# Minibinder mutations against a polymerase beta nucleotidyltransferase domain-containing protein

Target sequence: MNIDFSGTVSVFQKYHIKKASLFGSYARGEATVDSDVDVLIDPPERMTLFDLAGMKLDLEKILCKSVDVVTYNGLSPLLKKYILADQKVLYEKR

Starting minibinder: SNSAARTLKAFGAILRRIAEKYPDKKDLARKAFKEALKENGGSLTPEILKDYLSKYIPEEKLDDLGRVQ

Predicted complex (target, then binder):
Amino acid sequence: MNIDFSGTVSVFQKYHIKKASLFGSYARGEATVDSDVDVLIDPPERMTLFDLAGMKLDLEKILCKSVDVVTYNGLSPLLKKYILADQKVLYEKR
Amino acid sequence: SNSAARTLKAFGAILRRIAEKYPDKKDLARKAFKEALKENGGSLTPEILKDYLSKYIPEEKLDDLGRVQ
Repeated sequence: MNIDFSGTVSVFQKYHIKKASLFGSYARGEATVDSDVDVLIDPPERMTLFDLAGMKLDLEKILCKSVDVVTYNGLSPLLKKYILADQKVLYEKR
Repeated sequence: SNSAARTLKAFGAILRRIAEKYPDKKDLARKAFKEALKENGGSLTPEILKDYLSKYIPEEKLDDLGRVQ
């Protein structure tokens, strides 16, 4: 991993995220300078599309990278096994 | 790329949902987004975008766009 993700915890707490994991090239240690940061979340029950956009922008400010956010329910059934196998947990609500 | 491209990507799901649920407002929503981006740039927030969208779409309908799944 090429960057420090510890600053993301406060963002996930702000949005009441139940669990957040890194996946994709950053989770596999294959990221380049142009790689997006791929984040998998288990969102709170009432998270709106406006909340999602706000969280994405907050994460991008901290990481200085483009961030793609995906939910567990939004994962392709074909890719879910591989993504879950590669994931690195960033935050999990107690 | 830059702040404008990241902002467009962040709000894309909102614009797609408006186009699906309120297709008669699709072009106006894109217009509102472009205005919001032009006037705010990298300072554009979801609250600000919602204000611009409310010129054309009642806030109650914006709140009813659905939840993250």

All structures and binding changes here are computed rather than measured, reflecting how a structure prediction model rates each variant's interface.

## Trial 1: A13Y and G66A

What happens when the binder takes A13Y in helix 1 and G66A in helix 4?

Result: Predicted affinity falls sharply, so the starting design remains the parent, the best design so far. Ala13 and Gly66 originally graze target Leu49, with Gly66 also near Thr48. The variant cannot be placed reliably on the target. Tyrosine may be too bulky, but either mutation could be responsible.

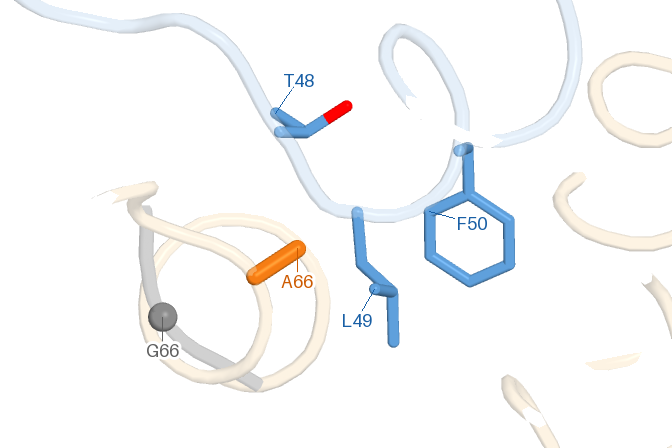
G66A beside target Thr48, Leu49 and Phe50, with the old side chain in gray, the new one in orange and target residues in blue. The close-ups each come from a single predicted structure, whose polar contacts are dashed; a bond that most other predictions lack is treated as absent in the text.

## Trial 2: R6L and A10W

How does the binder respond to R6L and A10W, both in helix 1?

Result: The pair is disfavored by the calculation, and the parent stays. Its Arg6 rests against target Glu60, and Ala10 against target Lys56 and Leu57. The variant's binding mode is uncertain. Losing a positive charge beside glutamate could matter, as could fitting a large ring where a methyl group sat.

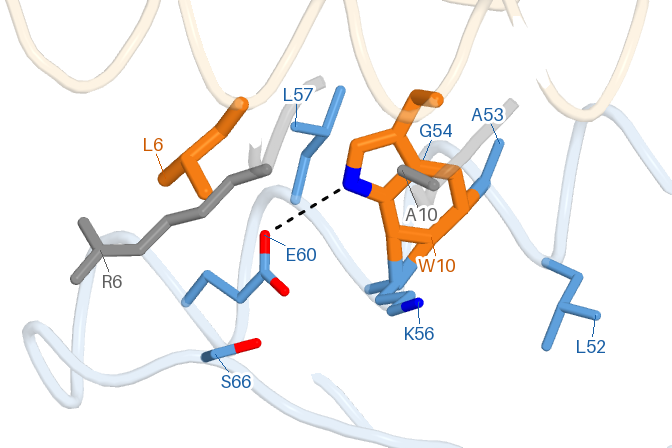
A10W and R6L near target Ala53, Lys56, Leu57 and Glu60.

## Trial 3: K9W and Q69T

What follows from K9W in helix 1 together with Q69T at the binder's C-terminus?

Result: The modelled interaction gets weaker, and neither mutation is kept. In the parent, Lys9 forms salt bridges with target Asp36 and Asp68, while Gln69 has a backbone hydrogen bond to target Thr71. Tryptophan cannot pair with these charges, a possible cost, though no dependable arrangement emerges to confirm it.

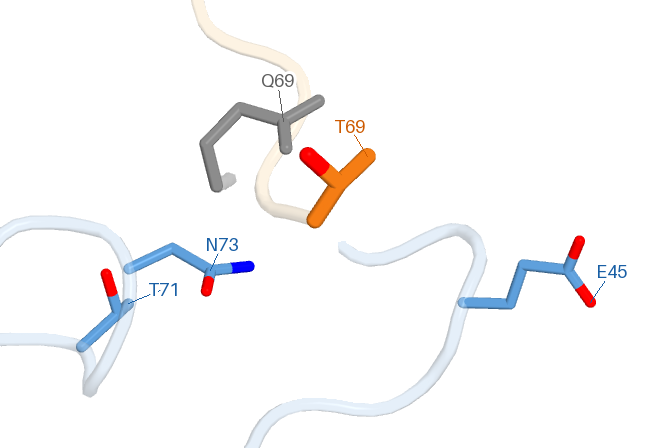
Q69T near target Glu45, Thr71 and Asn73.

## Trial 4: R6S

What does R6S, in helix 1, do on its own?

Result: Predicted affinity rises, and R6S joins the parent. Where Arg6 simply leans against target Glu60, Ser6 forms a hydrogen bond to it. A short hydroxyl side chain may suit this polar spot better than a long, flexible one, and a positive charge appears unnecessary here.

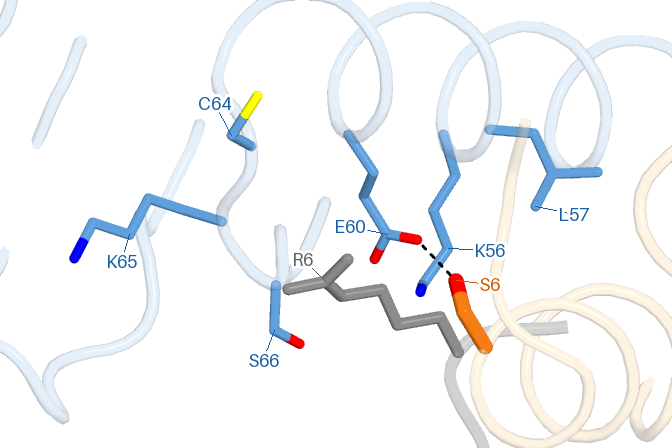
R6S with target Lys56, Leu57, Glu60 and Ser66.

## Trial 5: T7A

How does T7A, one residue further along helix 1, affect binding?

Result: This variant is expected to be a weaker binder and is dropped. Ala7 sits more firmly against target Leu57 than Thr7 does, and binder Leu62 gains contact with target Phe50. However, binder Lys9 loses its salt bridge to target Asp68, and binder Ala10 and Phe11 leave target Ala53. The helix seems to shift, at a cost that outweighs the local gain.

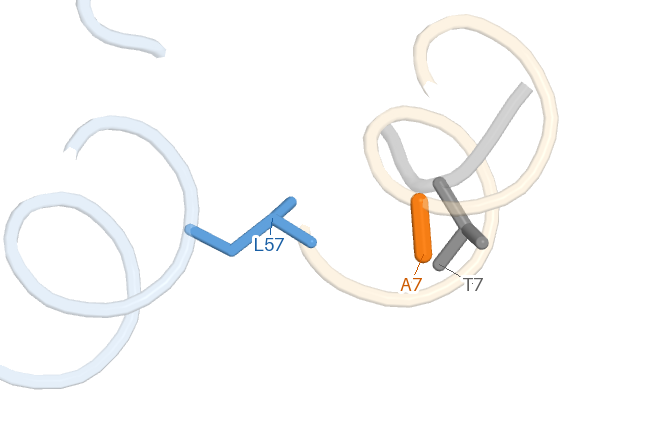
T7A beside target Leu57.

## Trial 6: A4R and V68I

What is the effect of A4R in helix 1 with V68I in the binder's tail?

Result: The calculation disfavors the pair, leaving the parent unchanged. Position 4 has no lasting target contact either way. Ile68 keeps valine's contacts with target Pro43, Met47, Leu49 and Leu52, including the backbone hydrogen bond to Met47, and adds Thr71. Binder Leu62 gains target Phe50, while binder Ala10 loses target Ala53. These changes do not clearly explain the decline.

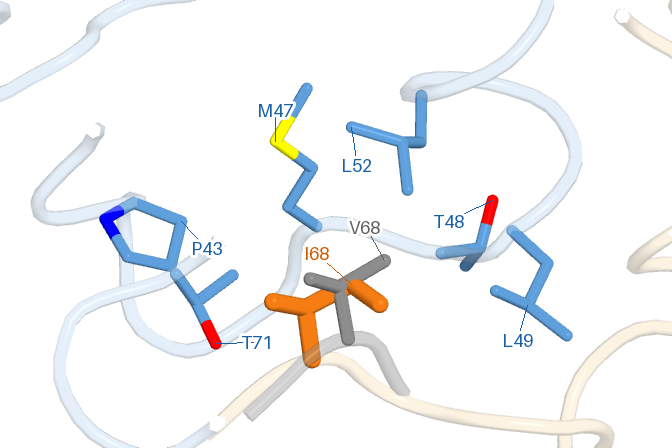
V68I among target Pro43, Met47, Leu49, Leu52 and Thr71.

## Trial 7: R17F and R67I

What if two binder arginines change, through R17F in helix 1 and R67I in the tail?

Result: The modelled interaction gets much weaker, and both arginines stay. Arg17 lies against target Leu49, and Arg67 against target Thr48 and the similarly charged Arg46. Removing that repulsion might seem helpful, but the variant has no well-defined placement. One or both arginines may supply useful packing through their long carbon chains.

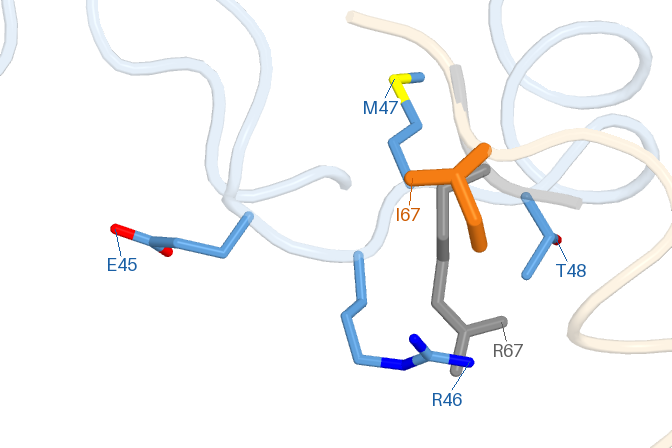
R67I near target Glu45, Arg46, Met47 and Thr48.

## Trial 8: A5V

How does the binder fare with A5V, early in helix 1?

Result: Predicted affinity drops steeply, so Ala5 is retained. It has no persistent target contact, yet the variant's docking becomes uncertain. Contacts do not explain this. Valine, branched close to the backbone, is a poorer helix former than alanine and may unsettle helix 1.

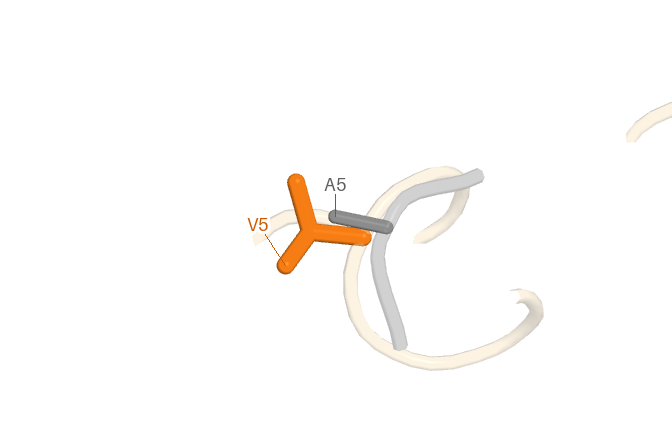
A5V, with no target residue close enough to be drawn.

## Trial 9: A10H and I14L

What comes of combining A10H and I14L on neighboring turns of helix 1?

Result: The combination is strongly disfavored by the calculation and is discarded. The parent's Ala10 meets target Ala53, Lys56 and Leu57, while Ile14 meets target Leu49 and Phe50. The model cannot settle on a placement for the variant. A polar ring may fit poorly at position 10, or leucine's different branching may spoil the fit at 14.

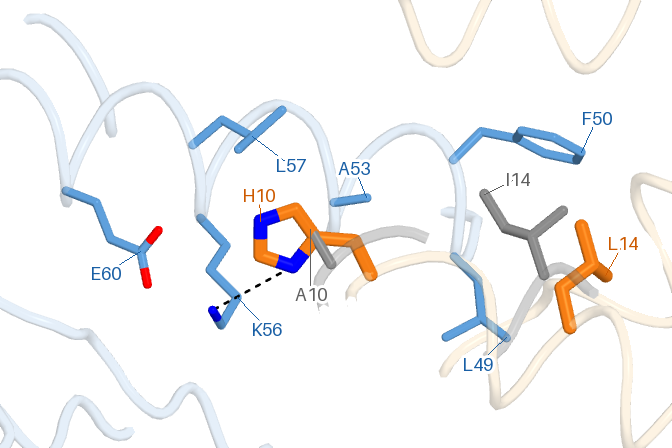
A10H and I14L facing target Leu49, Phe50, Ala53, Lys56 and Leu57.

## Trial 10: G66V and V68I

What happens with G66V in helix 4 and V68I in the tail?

Result: The modelled interaction gets stronger, and both mutations enter the parent. Gly66 only skims target Thr48 and Leu49, whereas Val66 nestles against both and Phe50, and makes a backbone hydrogen bond with Leu49. Ile68 trades target Leu52 for Thr48 and keeps its backbone bond to Met47.

Elsewhere, binder Ser6 gains a hydrogen bond to target Lys56, and binder Leu49 and Leu62 reach target Phe50. Binder Lys9 loses its salt bridge to target Asp68, and binder Phe11 leaves target Ala53 and Leu57. Tighter hydrophobic packing plausibly outweighs these losses, though neither mutation is tested alone.

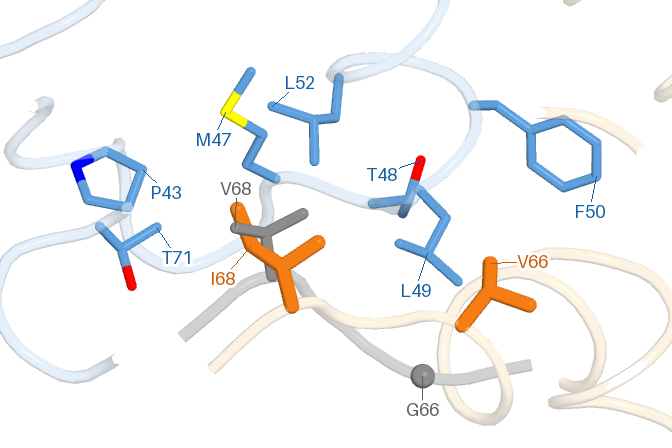
V68I and G66V beside target Pro43, Met47, Thr48, Leu49 and Phe50.

## Trial 11: A10Y and I14G

How does helix 1 respond to A10Y paired with I14G?

Result: A much weaker binder is expected, and the parent stands. Its Ala10 touches target Ala53, and Ile14 covers target Leu49 and Phe50. The variant lacks a trustworthy bound structure. Glycine removes a hydrophobic side chain and tends to loosen helices, while tyrosine may crowd the target.

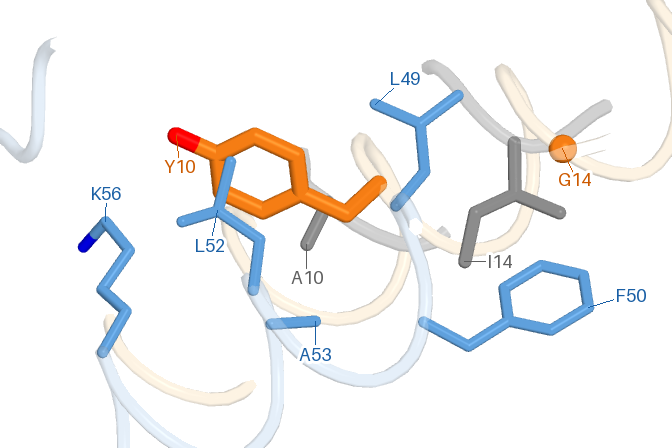
A10Y and I14G near target Leu49, Phe50, Ala53 and Lys56.

## Trial 12: I14A and L62F

What do I14A in helix 1 and L62F in helix 4 do together?

Result: Predicted affinity falls a long way, and neither is carried forward. Ala14 still touches target Phe50 but loses Leu49. Phe62 contacts Phe50 just as leucine does, while binder Asp63 loses target Thr48. The added ring apparently does not make up for thinner packing at position 14, and may itself disturb helix 4.

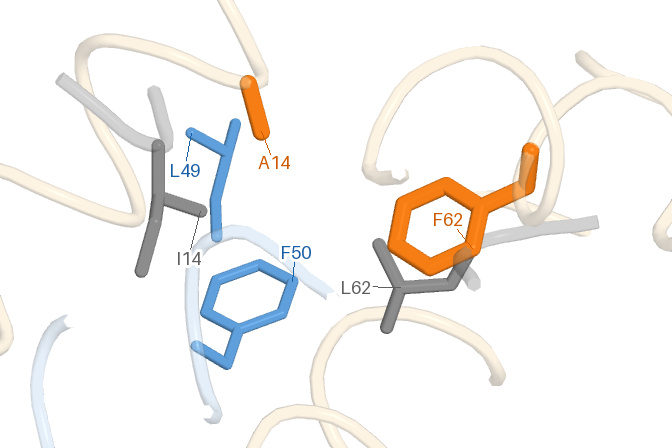
I14A and L62F beside target Leu49 and Phe50.

## Trial 13: E47K and Q69W

What is the outcome of E47K in helix 3 with Q69W at the C-terminus?

Result: The calculation heavily disfavors this variant, so the parent is kept. Binder Glu47 has no stable target contact, whereas Gln69 lies against target Pro43 and hydrogen-bonds to Asn73. No reliable complex is predicted. Tryptophan may be unable to reproduce that bond, although the charge reversal could also contribute.

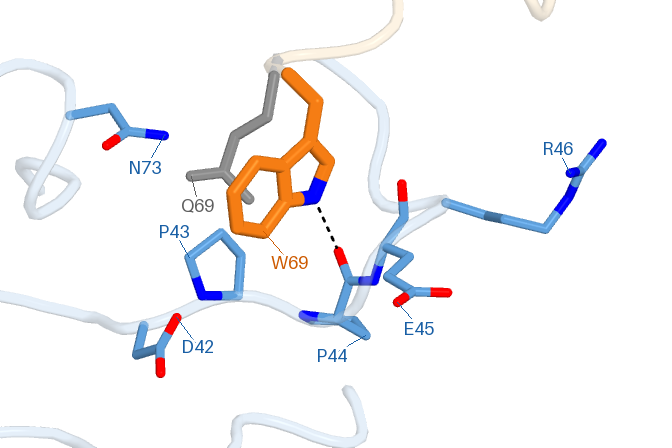
Q69W near target Pro43, Glu45, Arg46 and Asn73.

## Trial 14: I14V and L62F

How does L62F in helix 4 fare when its partner in helix 1 is I14V?

Result: The modelled interaction weakens greatly, and the pair is set aside. Val14 only brushes target Leu49 and Phe50, and Phe62 has none of leucine's steady contact with Phe50. Binder Phe11 reaches Phe50, but binder Ser6, Pro46 and Asp63 lose target Lys56, Ala53 and Thr48, respectively. Because trial 12 also includes L62F, the cost cannot be assigned to shortening Ile14 alone.

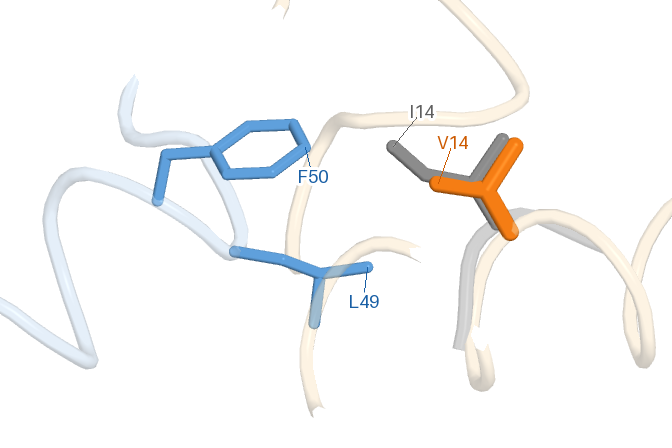
I14V beside target Leu49 and Phe50, with the old binder laid onto the new pose.

## Trial 15: V66L and Q69S

What changes with V66L in helix 4 and Q69S in the tail?

Result: Predicted affinity falls, and the parent is unchanged. Leu66 keeps target Leu49, Phe50 and the backbone bond, but loses Thr48. Ser69 gives up target Pro43 and Asn73, instead touching Glu45 and hydrogen-bonding to the backbones of Pro44 and Glu45. Binder Leu49 also loses target Phe50. The new polar contacts seem not to compensate for those lost.

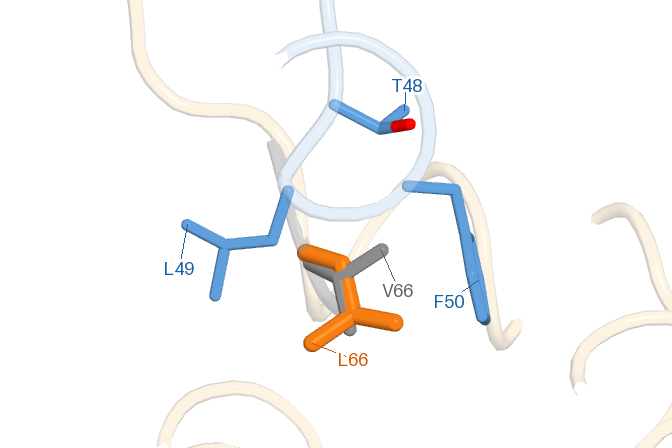
V66L against target Thr48, Leu49 and Phe50.

## Trial 16: A10L and D64E

What results from A10L in helix 1 and D64E in helix 4?

Result: This variant is expected to be a stronger binder and becomes the parent. Leu10 contacts target Ala53 as alanine does, and position 64 has no regular target contact before or after. Binder Ser3 gains a backbone hydrogen bond to target Lys56, and binder Thr7 also hydrogen-bonds to that lysine. Leucine may seat helix 1 better than alanine or the rings tried earlier, while glutamate may stabilize helix 4; their contributions cannot be separated.

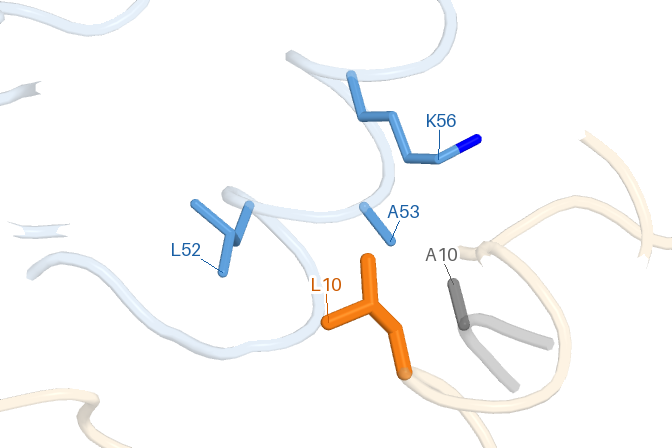
A10L near target Leu52, Ala53 and Lys56.

## Trial 17: P46Q and V66I

How does the binder take P46Q in helix 3 alongside V66I in helix 4?

Result: Predicted affinity falls markedly, and both mutations are rejected. The parent's Pro46 sits against target Phe50, Ala53 and Leu57, and Val66 against target Thr48, Leu49 and Phe50. The variant's position on the target is unresolved. Polar glutamine may suit this hydrophobic patch poorly, or isoleucine may overfill valine's space.

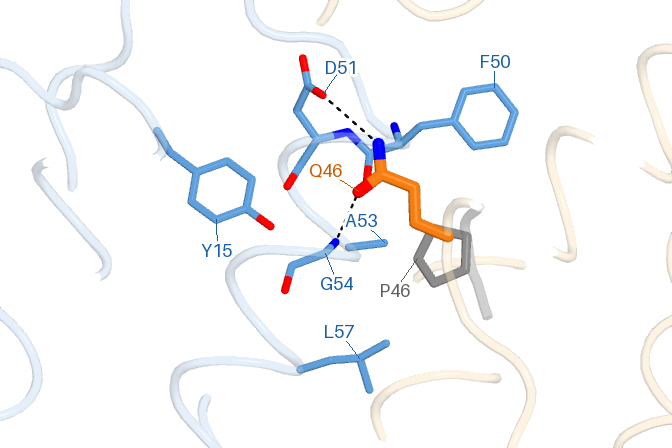
P46Q near target Phe50, Ala53, Gly54 and Leu57.

## Trial 18: R17H and L62A

What follows from R17H in helix 1 and L62A in helix 4?

Result: The modelled interaction becomes far weaker, so the parent remains. Its Arg17 contacts target Leu49, and Leu62 contacts target Phe50. Both replacements are shorter and could uncover these hydrophobic residues, but the variant's docking is too uncertain to show this.

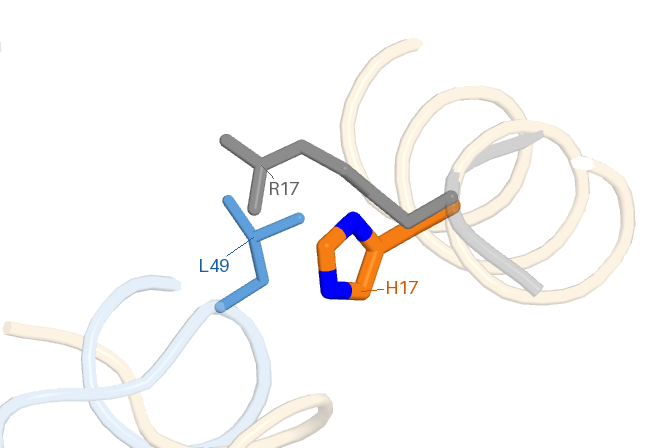
R17H beside target Leu49, with the variant laid onto the earlier design's pose.

## Trial 19: S1A and L10R

What happens with S1A at the N-terminus and L10R in helix 1?

Result: The pair is strongly disfavored by the calculation and is not adopted. Binder Ser1 has no sustained target contact, while Leu10 rests on target Ala53. The variant finds no convincing placement. Arginine would bring a positive charge to a nonpolar contact near target Lys56, making it the likelier cause, though it is not tested alone.

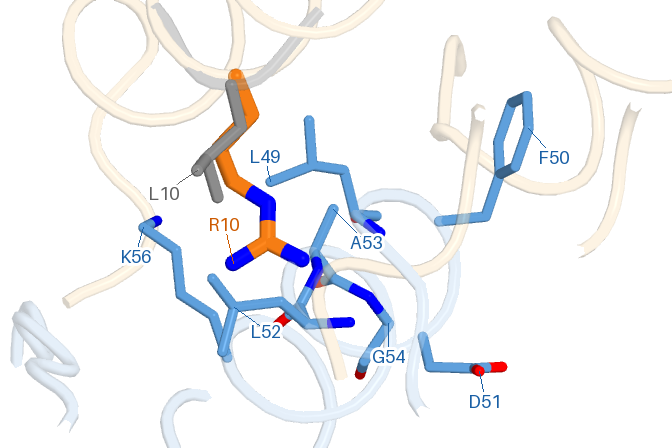
L10R near target Leu49, Ala53 and Lys56, with the variant laid onto the earlier design's pose.

## The final design

The best design comes from trial 16 and carries R6S, A10L, D64E, G66V and V68I. Its interface is confidently modelled, and it is expected to be a much stronger binder than the starting design.

Final sequence: SNSAASTLKLFGAILRRIAEKYPDKKDLARKAFKEALKENGGSLTPEILKDYLSKYIPEEKLDELVRIQ

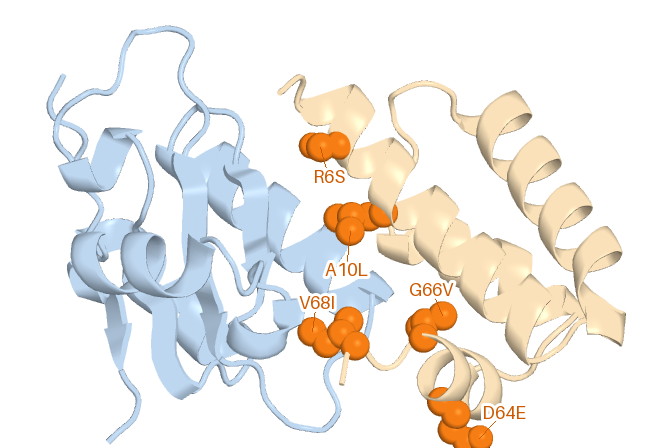
The whole final complex, with the target pale blue, the binder pale orange and side chains that differ from the start as orange spheres.

## What this target wants from a binder

The predictions favor aliphatic packing around target Leu49 and Phe50. Binder Ile14 and Val66 touch both, Arg17 covers Leu49, and binder Pro46, Leu49, Lys50, Leu53 and Leu62 surround Phe50. Leucine at binder position 10 suits neighboring target Ala53.

At the edges, the calculation favors polar contacts. Small hydroxyl-bearing residues at binder positions 3, 6 and 7 hydrogen-bond to target Lys56, with Ser3 also reaching Glu60 and Ser66. At the other end, binder Val66 and Ile68 pair their backbones with target Leu49 and Met47, while Ile68 adds hydrophobic contact and Gln69 bonds to target Asn73 and the Pro43 backbone.

Disfavored variants include those with rings or arginine at binder position 10, replacements for Ile14, Arg17, Pro46, Leu62 or Gln69, or residues larger than valine at 66. These all come from paired mutations, so individual blame is uncertain. The clearest changes to avoid are T7A and, especially, A5V, which lowers predicted affinity even though position 5 has no steady contact with the target.